The target is a dinitrogenase iron-molybdenum cofactor biosynthesis domain-containing protein from the Bacteroidota/Chlorobiota group.

Target sequence: MKIFIPSSGDSIESPIDSRFGRCRYYIIYDIILDNYEIYRNPFAGMENAAGSSLALTIINKKIESVILTNIGRKTFDILTEKNVKIYKAVPGSSVKDAITNCLMGNLIQVSQYAQSDTVFQPHNLN

Starting minibinder: MSKEEMKSILFRGQVKIAKDESVSQEKKKKAVAKLDELIESIRNLDKKEYKKIEEKLKKLKKQYPEAKEIIREVIREIGEVIKSQ

A model of the two together, with the target as the first chain:
């Protein structure tokens, strides 16, 4: 199981980058192997389609979850159509803290797109 | 280098505790927070102070017996990094 996190720097102590498709780096954490890798985002400088290109990379790498603070509508739709789970982190969180909070169940899973705002979908008693 | 290795070991310990089903959510949050304090403290330690990390981890192991096995392994890995200095 792998988690993708956009990062403003090249360390797990870096803040999450609020720009999903134009993040400077991204981190892939492997929860089974308990290790991670840091990548420079090759799409950060693209004129168009940076977010969708990064979303396709996530899908092709078989990544199951993303932690982020902001996301665009097209990118949200691409990820959710392929059943990638999206978790919203507290703005300003480090990548490290976002990972541990996600694994403890402390992050809200985003189930509906809301520009600037997250629609809460807490535990459904269904 | 040794600081980065120790921080990585402590972070992996946080992840293992966070996903451990036998540890209550309250104790997960507290133990992860204590490991954060250790990670932050590493920035300002001299090499001669690295043993303080092991001492604090041993106290943490006593305080959180539910995570005892995870913390024991963290202590072992930290000790190896200190010895390699």
């Amino acid at each position: 199981m792998k988690i993708f996190i956009p990062s403003s720097g090249d360390s797990i102590e870096s803040p999450i980058d609020s720009r999903f498709g134009r993040c400077r780096y991204y981190i892939i954490y492997d929860i089974i192997l308990d290790n991670y890798e840091i990548y420079r985002n090759p799409f950060a400088g693209m004129e168009n389609a940076a977010g969708s290109s990064l979303a396709l990379t996530i899908i092709n790498k078989k990544i199951e979850s993303v932690i982020l603070t902001n996301i665009g509508r097209k990118t949200f739709d691409i990820l959710t159509e392929k059943n990638v789970k999206i978790y919203k982190a507290v703005p300003g969180s480090s990548v490290k803290d976002a990972i541990t909070n996600c694994l403890m169940g402390n992050l809200i899973q985003v189930s509906q797109y809301a520009q600037s705002d997250t629609v809460f979908q807490p535990h459904n008693l269904n | 280098m040794s600081k980065e290795e120790m921080k990585s070991i402590l972070f992996r310990g946080q992840v293992k505790i966070a996903k451990d089903e036998s540890v209550s959510q309250e104790k997960k949050k507290k133990a992860v927070a204590k490991l954060d304090e250790l990670i932050e403290s590493i920035r300002n330690l001299d090499k001669k102070e690295y043993k303080k990390i092991e001492e604090k981890l041993k106290k943490l192991k006593k305080q959180y017996p539910e995570a005892k096995e995870i913390i024991r392994e963290v202590i072992r890995e930290i000790g190896e990094v200190i010895k390699s200095q």

Every structure and binding outcome here is a computed prediction, not a laboratory measurement.

Problem: Could K7→E + V32→K give the binder a tighter hold? K7, in its first helix, forms a salt bridge with target E13, and V32, in its second, rests against target M104.

Solution: No, the predicted hold is far looser, with no reliable bound arrangement. Glutamate may repel target E13, and lysine may suit a methionine neighbour poorly, but the two effects cannot be separated. The starting design remains the running best.

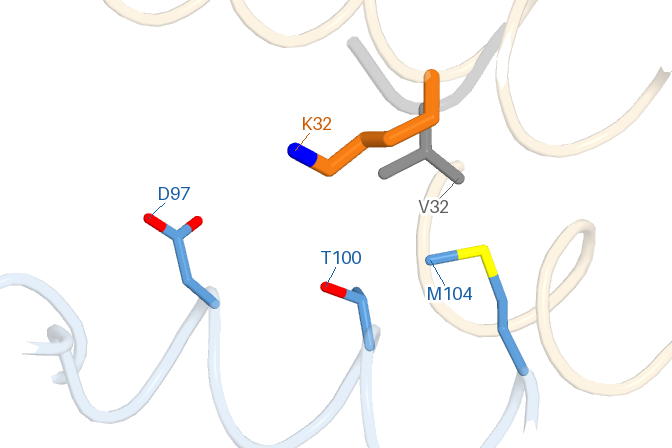
V32→K overlaid on the earlier pose near target D97, T100 and M104, with the old side chain gray, the new one orange and target residues blue. These views use one predicted model apiece and draw its polar contacts as dashes; the text goes by what most predictions agree on, which may be fewer bonds.

Problem: Imagine changing only S8→G, at a first-helix position with no lasting target contact. How would affinity compare?

Solution: Predicted affinity is roughly unchanged. Glycine finds no steady partner either, so there is probably little to gain or lose. The running best stands.

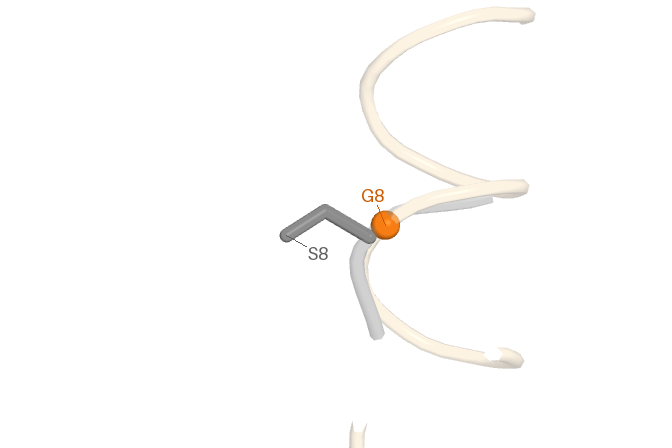
S8→G, with no target residue near enough to draw.

Problem: Would skipping F11→T + K19→L mean missing a better binder? In the first helix, F11 nestles among target I12, Y29, K96, I99 and T100, while K19 hydrogen-bonds to the backbone of target I31 and pairs with target D34.

Solution: No, drop it; predicted binding declines sharply, and the binder's placement becomes uncertain. Threonine cannot fill an aromatic ring's space, and leucine cannot make lysine's polar bonds. Either loss could be responsible.

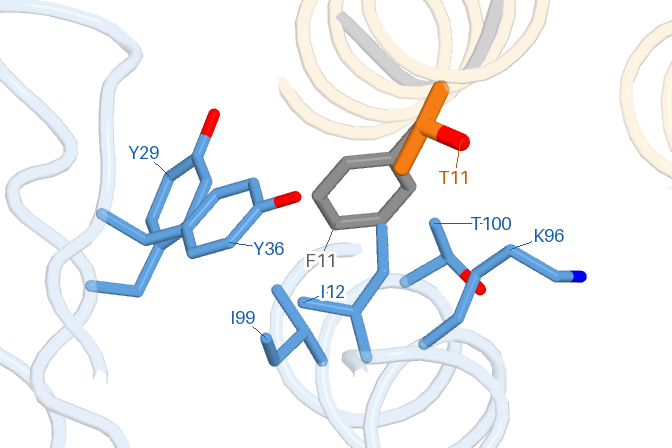
F11→T overlaid on the earlier pose among target I12, Y29, Y36, K96, I99 and T100.

Problem: Had the binder carried E40→K, would it hold on more firmly? E40 lies in the second helix and has no regular partner on the target.

Solution: No, it is predicted to hold about as firmly as before. Lysine also fails to engage the target, which may be why reversing the charge matters so little. The substitution is set aside.

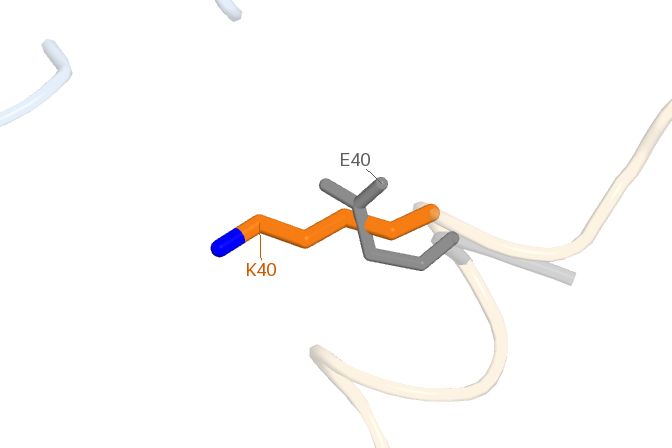
E40→K, with no target residue within drawing range.

Problem: Would V32→I be a step backward? This valine lies against target M104.

Solution: No, it is a predicted step forward and becomes the running best. Yet isoleucine only grazes target M104, and binder F11 loses its contact with target T100. The contacts do not explain the gain.

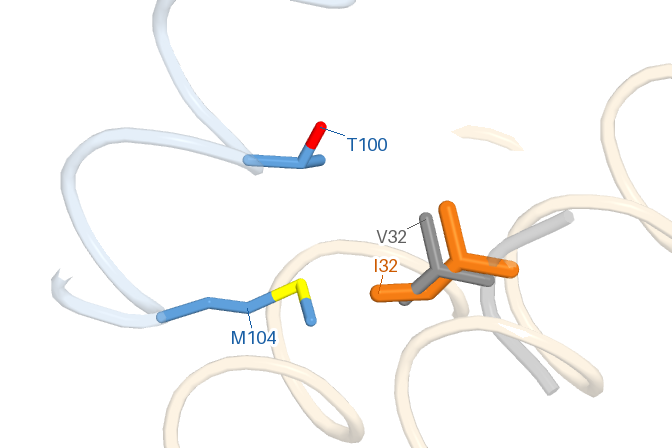
V32→I beside target T100 and M104.

Problem: Does the binder do better with Q25→D + I39→V? In the second helix, Q25 hydrogen-bonds to the backbone of target M104, and I39 leans on target K96.

Solution: No, predicted binding is far worse, without a dependable pose, and the pair is discarded. Aspartate is shorter than glutamine and lacks its hydrogen-bond donor, while valine offers less packing surface than isoleucine. Both changes may contribute.

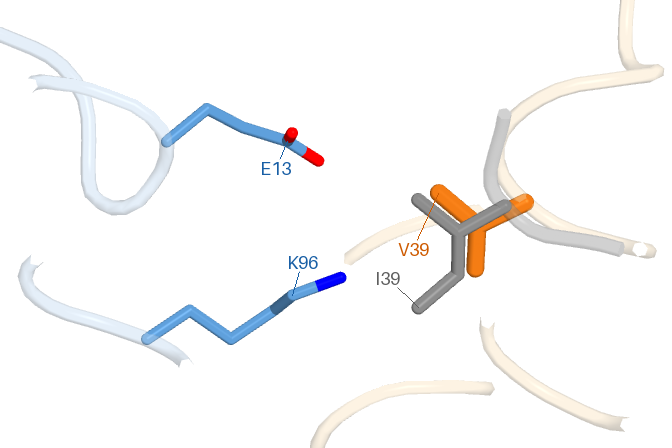
I39→V near target E13 and K96.

Problem: Could A18→L + D36→N tighten the hold? A18, in the first helix, touches target M104. D36, in the second, forms a salt bridge with target K96 while sitting near the like charge of target D97.

Solution: No, the modelled hold is much looser, and no clear docking emerges. Leucine may crowd a snug spot, and neutral asparagine gives up the salt bridge. The running best is unchanged.

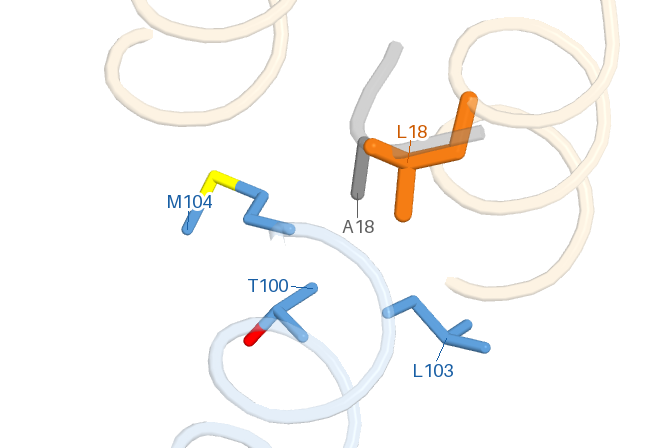
A18→L beside target T100, L103 and M104.

Problem: Imagine a binder differing from the running best only by D36→S, replacing the acid next to target K96 and D97. How would its affinity compare?

Solution: Computed affinity is lower, so aspartate stays. Serine merely brushes those two target residues. Losing the attraction to the lysine apparently costs more than is saved by easing repulsion from the neighbouring aspartate.

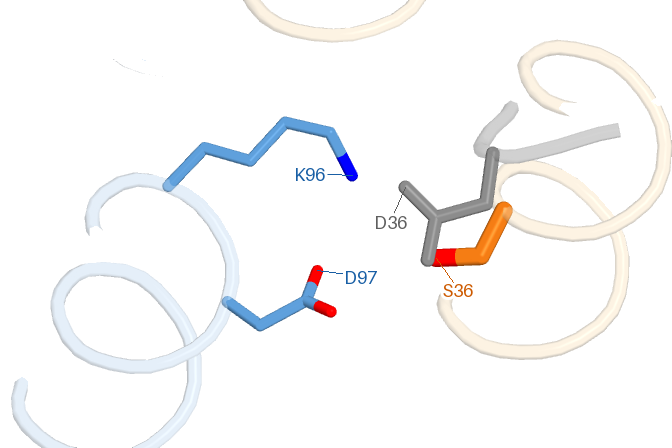
D36→S facing target K96 and D97.

Problem: I'm tempted to pass over E40→K + E77→K, since neither E40 nor the fourth helix's E77 keeps contact with the target. Would I miss a better binder?

Solution: Yes, keep it; predicted binding improves, making this the running best. K40 lightly touches target E13, and K77 has no steady partner. Elsewhere, binder S8 gains packing and a hydrogen bond with target Y36, binder R12 meets target Y29, and binder V15 loses target L103. Added positive charge may suit the site's acidic residues. E40→K was neutral on an earlier design, which hints at E77→K or the combination without isolating either.

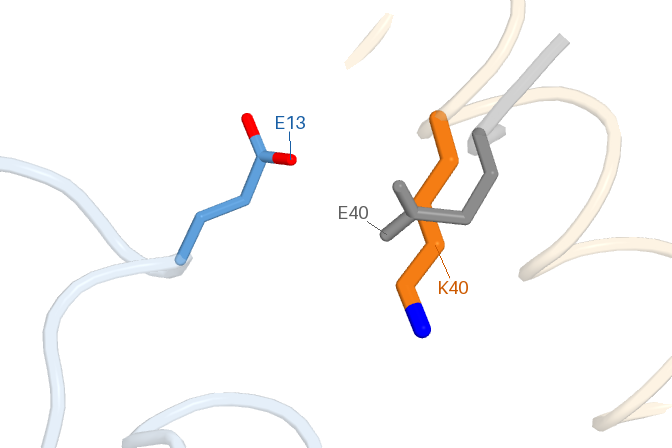
E40→K near target E13.

Problem: With K7→Q + D36→E, would the binder hold on more firmly? K7 pairs with target E13, and D36 with target K96.

Solution: No, far less firmly in the prediction, which cannot settle on a pose. Glutamine removes one salt bridge, and glutamate, though still acidic, may be too long for the other. Neither is carried forward.

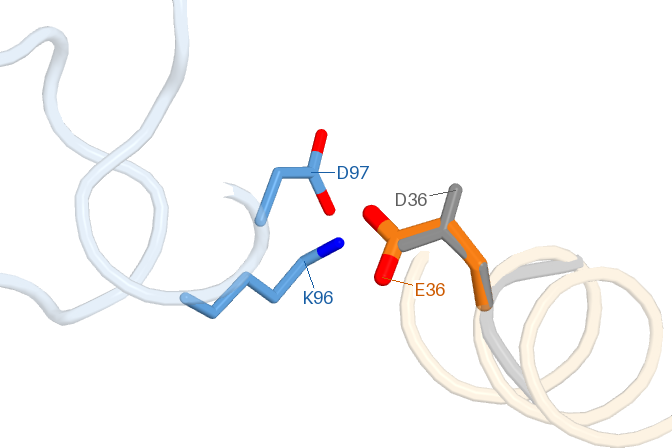
D36→E overlaid on the earlier pose beside target K96 and D97.

Problem: Would F11→V + K28→Q be a step backward? F11 now contacts target I12, Y29, Y36, K96 and I99, and K28, in the second helix, lies along target M104.

Solution: Yes, predicted binding worsens greatly, leaving no trustworthy complex, and the running best stands. Valine is hydrophobic but probably too small to replace the ring, although the change at position 28 may share the blame.

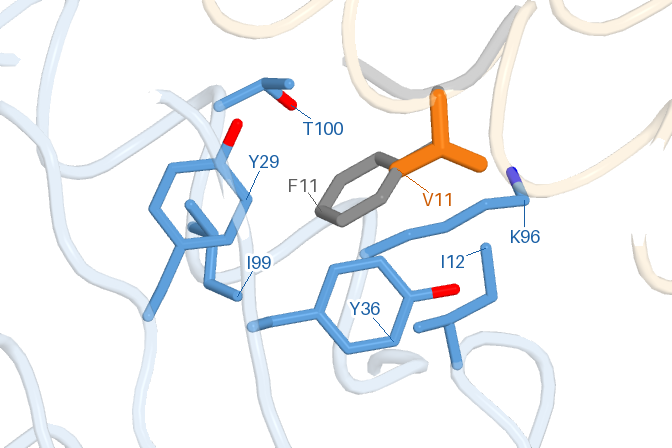
F11→V overlaid on the earlier pose among target I12, Y29, Y36, K96, I99 and T100.

Problem: Does the running best, now carrying K40 and K77, bind better with D36→S? D36 still pairs with target K96, close to target D97.

Solution: No, it is predicted to bind far worse, and this time its position is unresolved. The salt bridge again seems important, and the same substitution can evidently cost more in a different background. Aspartate is retained.

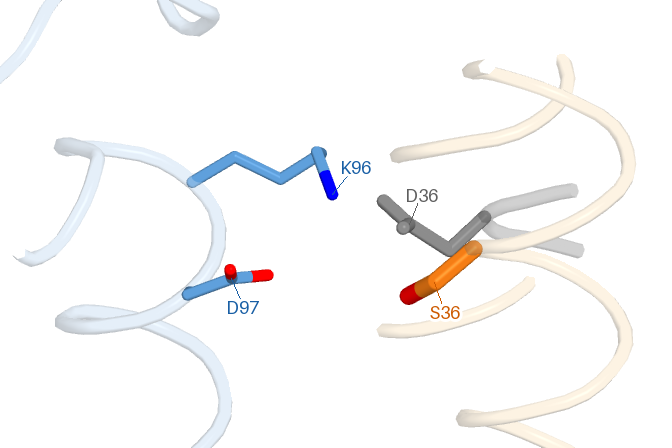
D36→S next to target K96 and D97.

Problem: Could D36→V, putting a nonpolar group in place of the acid beside target K96 and D97, give a tighter hold?

Solution: No, the expected hold is far looser, with no convincing fit, and valine is rejected. Like serine, it cannot pair with the target lysine's charge, which suggests a common cause.

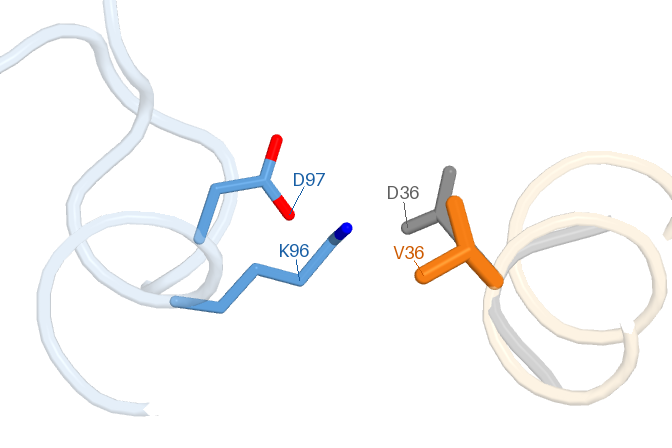
D36→V overlaid on the earlier pose by target K96 and D97.

Problem: Imagine the running best with only A67→V, in a loop position that makes no sustained target contact. How would affinity compare?

Solution: Predicted affinity is higher, and this becomes the running best. Valine makes no steady contact either, so the interface offers no explanation. An effect on the binder's own packing is possible, but only a guess.

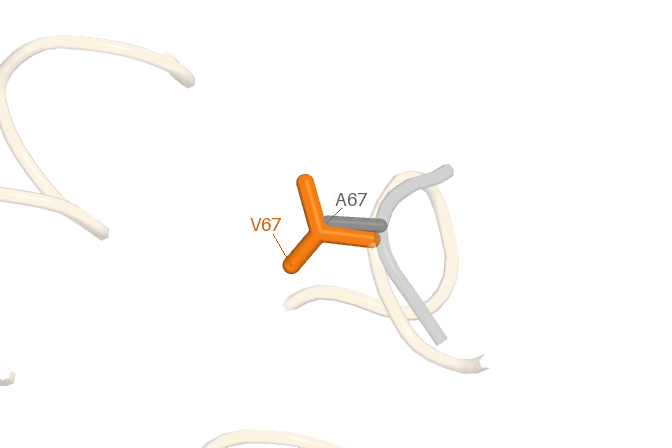
A67→V, with no target residue close enough to show.

Problem: Would dropping A18→N mean missing a better binder? In the running best, A18 sits against target T100.

Solution: No, drop it; computed binding falls steeply, and the binder cannot be placed with confidence. Asparagine is polar, whereas the leucine of an earlier round is not, but both are larger than alanine. Crowding would fit both results, though only this round tests the position alone.

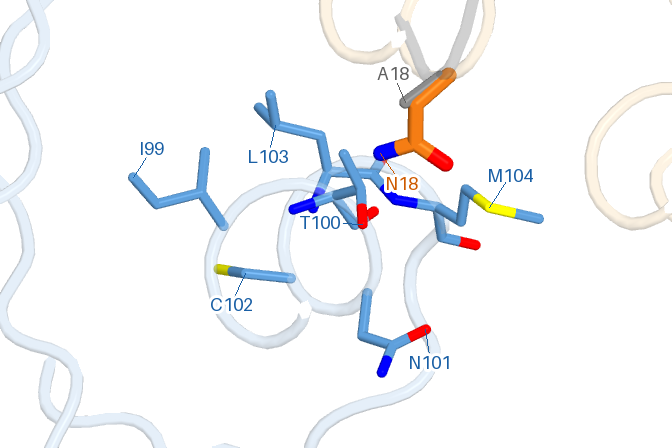
A18→N overlaid on the earlier pose near target I99, T100, N101, C102, L103 and M104.

Problem: Had the binder carried E4→K + F11→Y, would it hold more firmly? E4, in the first helix, lies near the like-charged target E13, and F11 remains among target I12, Y29, Y36, K96 and I99.

Solution: No, the predicted hold is much weaker and the pose doubtful, so the running best stays. Lysine looks electrostatically helpful, which casts suspicion on fitting tyrosine's hydroxyl into a largely nonpolar patch. Still, neither substitution is tested alone.

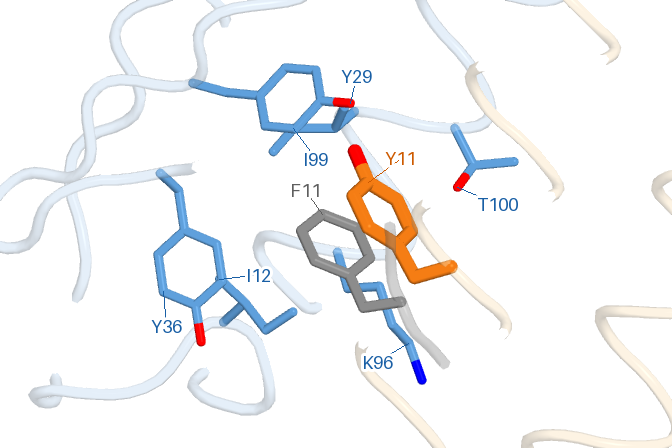
F11→Y among target I12, Y29, Y36, K96, I99 and T100.

Problem: Would S8→G + K19→R be a step backward? S8 now touches and hydrogen-bonds to target Y36, while K19 bonds to the backbone of target I31 and pairs with target D34.

Solution: No, it is a predicted step forward, and both are kept. G8 just skims target I12 and Y36. R19 trades lysine's polar bonds for packing against target I31 and L103, while binder K16 gains a salt bridge with target D34. Arginine may add useful surface as its neighbour takes over the charge pairing, but the credit belongs to the two substitutions together.

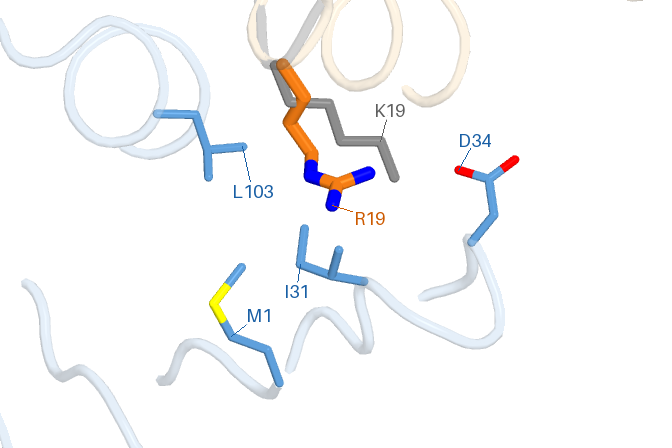
K19→R near target M1, I31, D34 and L103.

The best design overall carries S8→G + K19→R + V32→I + E40→K + A67→V + E77→K. It is predicted to bind far better than the start, with a confidently modelled interface.

Final sequence: MSKEEMKGILFRGQVKIARDESVSQEKKKKAIAKLDELIKSIRNLDKKEYKKIEEKLKKLKKQYPEVKEIIREVIRKIGEVIKSQ

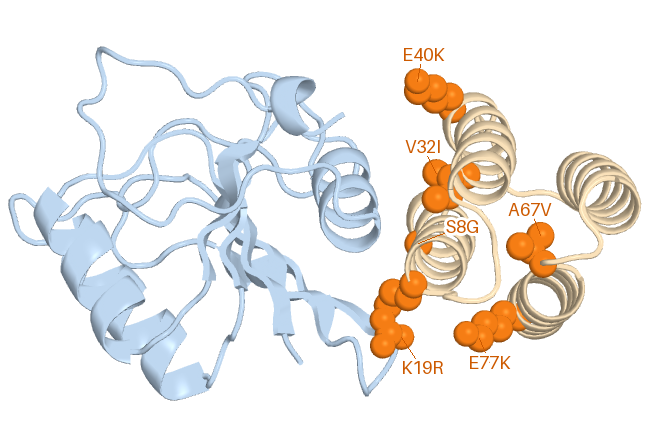
The whole final complex, with the target pale blue, the binder pale orange and side chains that differ from the start as orange spheres.

What does this target want from a binder? The predictions favor a nonpolar core on the first helix: phenylalanine at 11 among target I12, Y29, Y36, K96 and I99, valine at 15 against target Y29 and L103, and a small alanine at 18 against target T100 and M104. Binder R19 extends the packing to target I31 and L103. From the second helix, Q25 and K28 meet target M104, the glutamine bonding to its backbone, and I39 rests on target E13 and K96.

Around that core, they favor matched charges. The best-supported case is aspartate at binder position 36, facing target K96. Binder K7 pairs with target E13, and in the final model K16 and K77 both pair with target D34, whose backbone also bonds to binder R12. Isoleucine at 32 and valine at 67 are favored too, for reasons the contacts do not reveal.

The predictions argue most directly against removing the binder's charge at 36 or putting a larger, polar residue at 18. Replacing binder F11, K7, Q25, K28 or I39 also looks risky, although that evidence comes only from paired substitutions.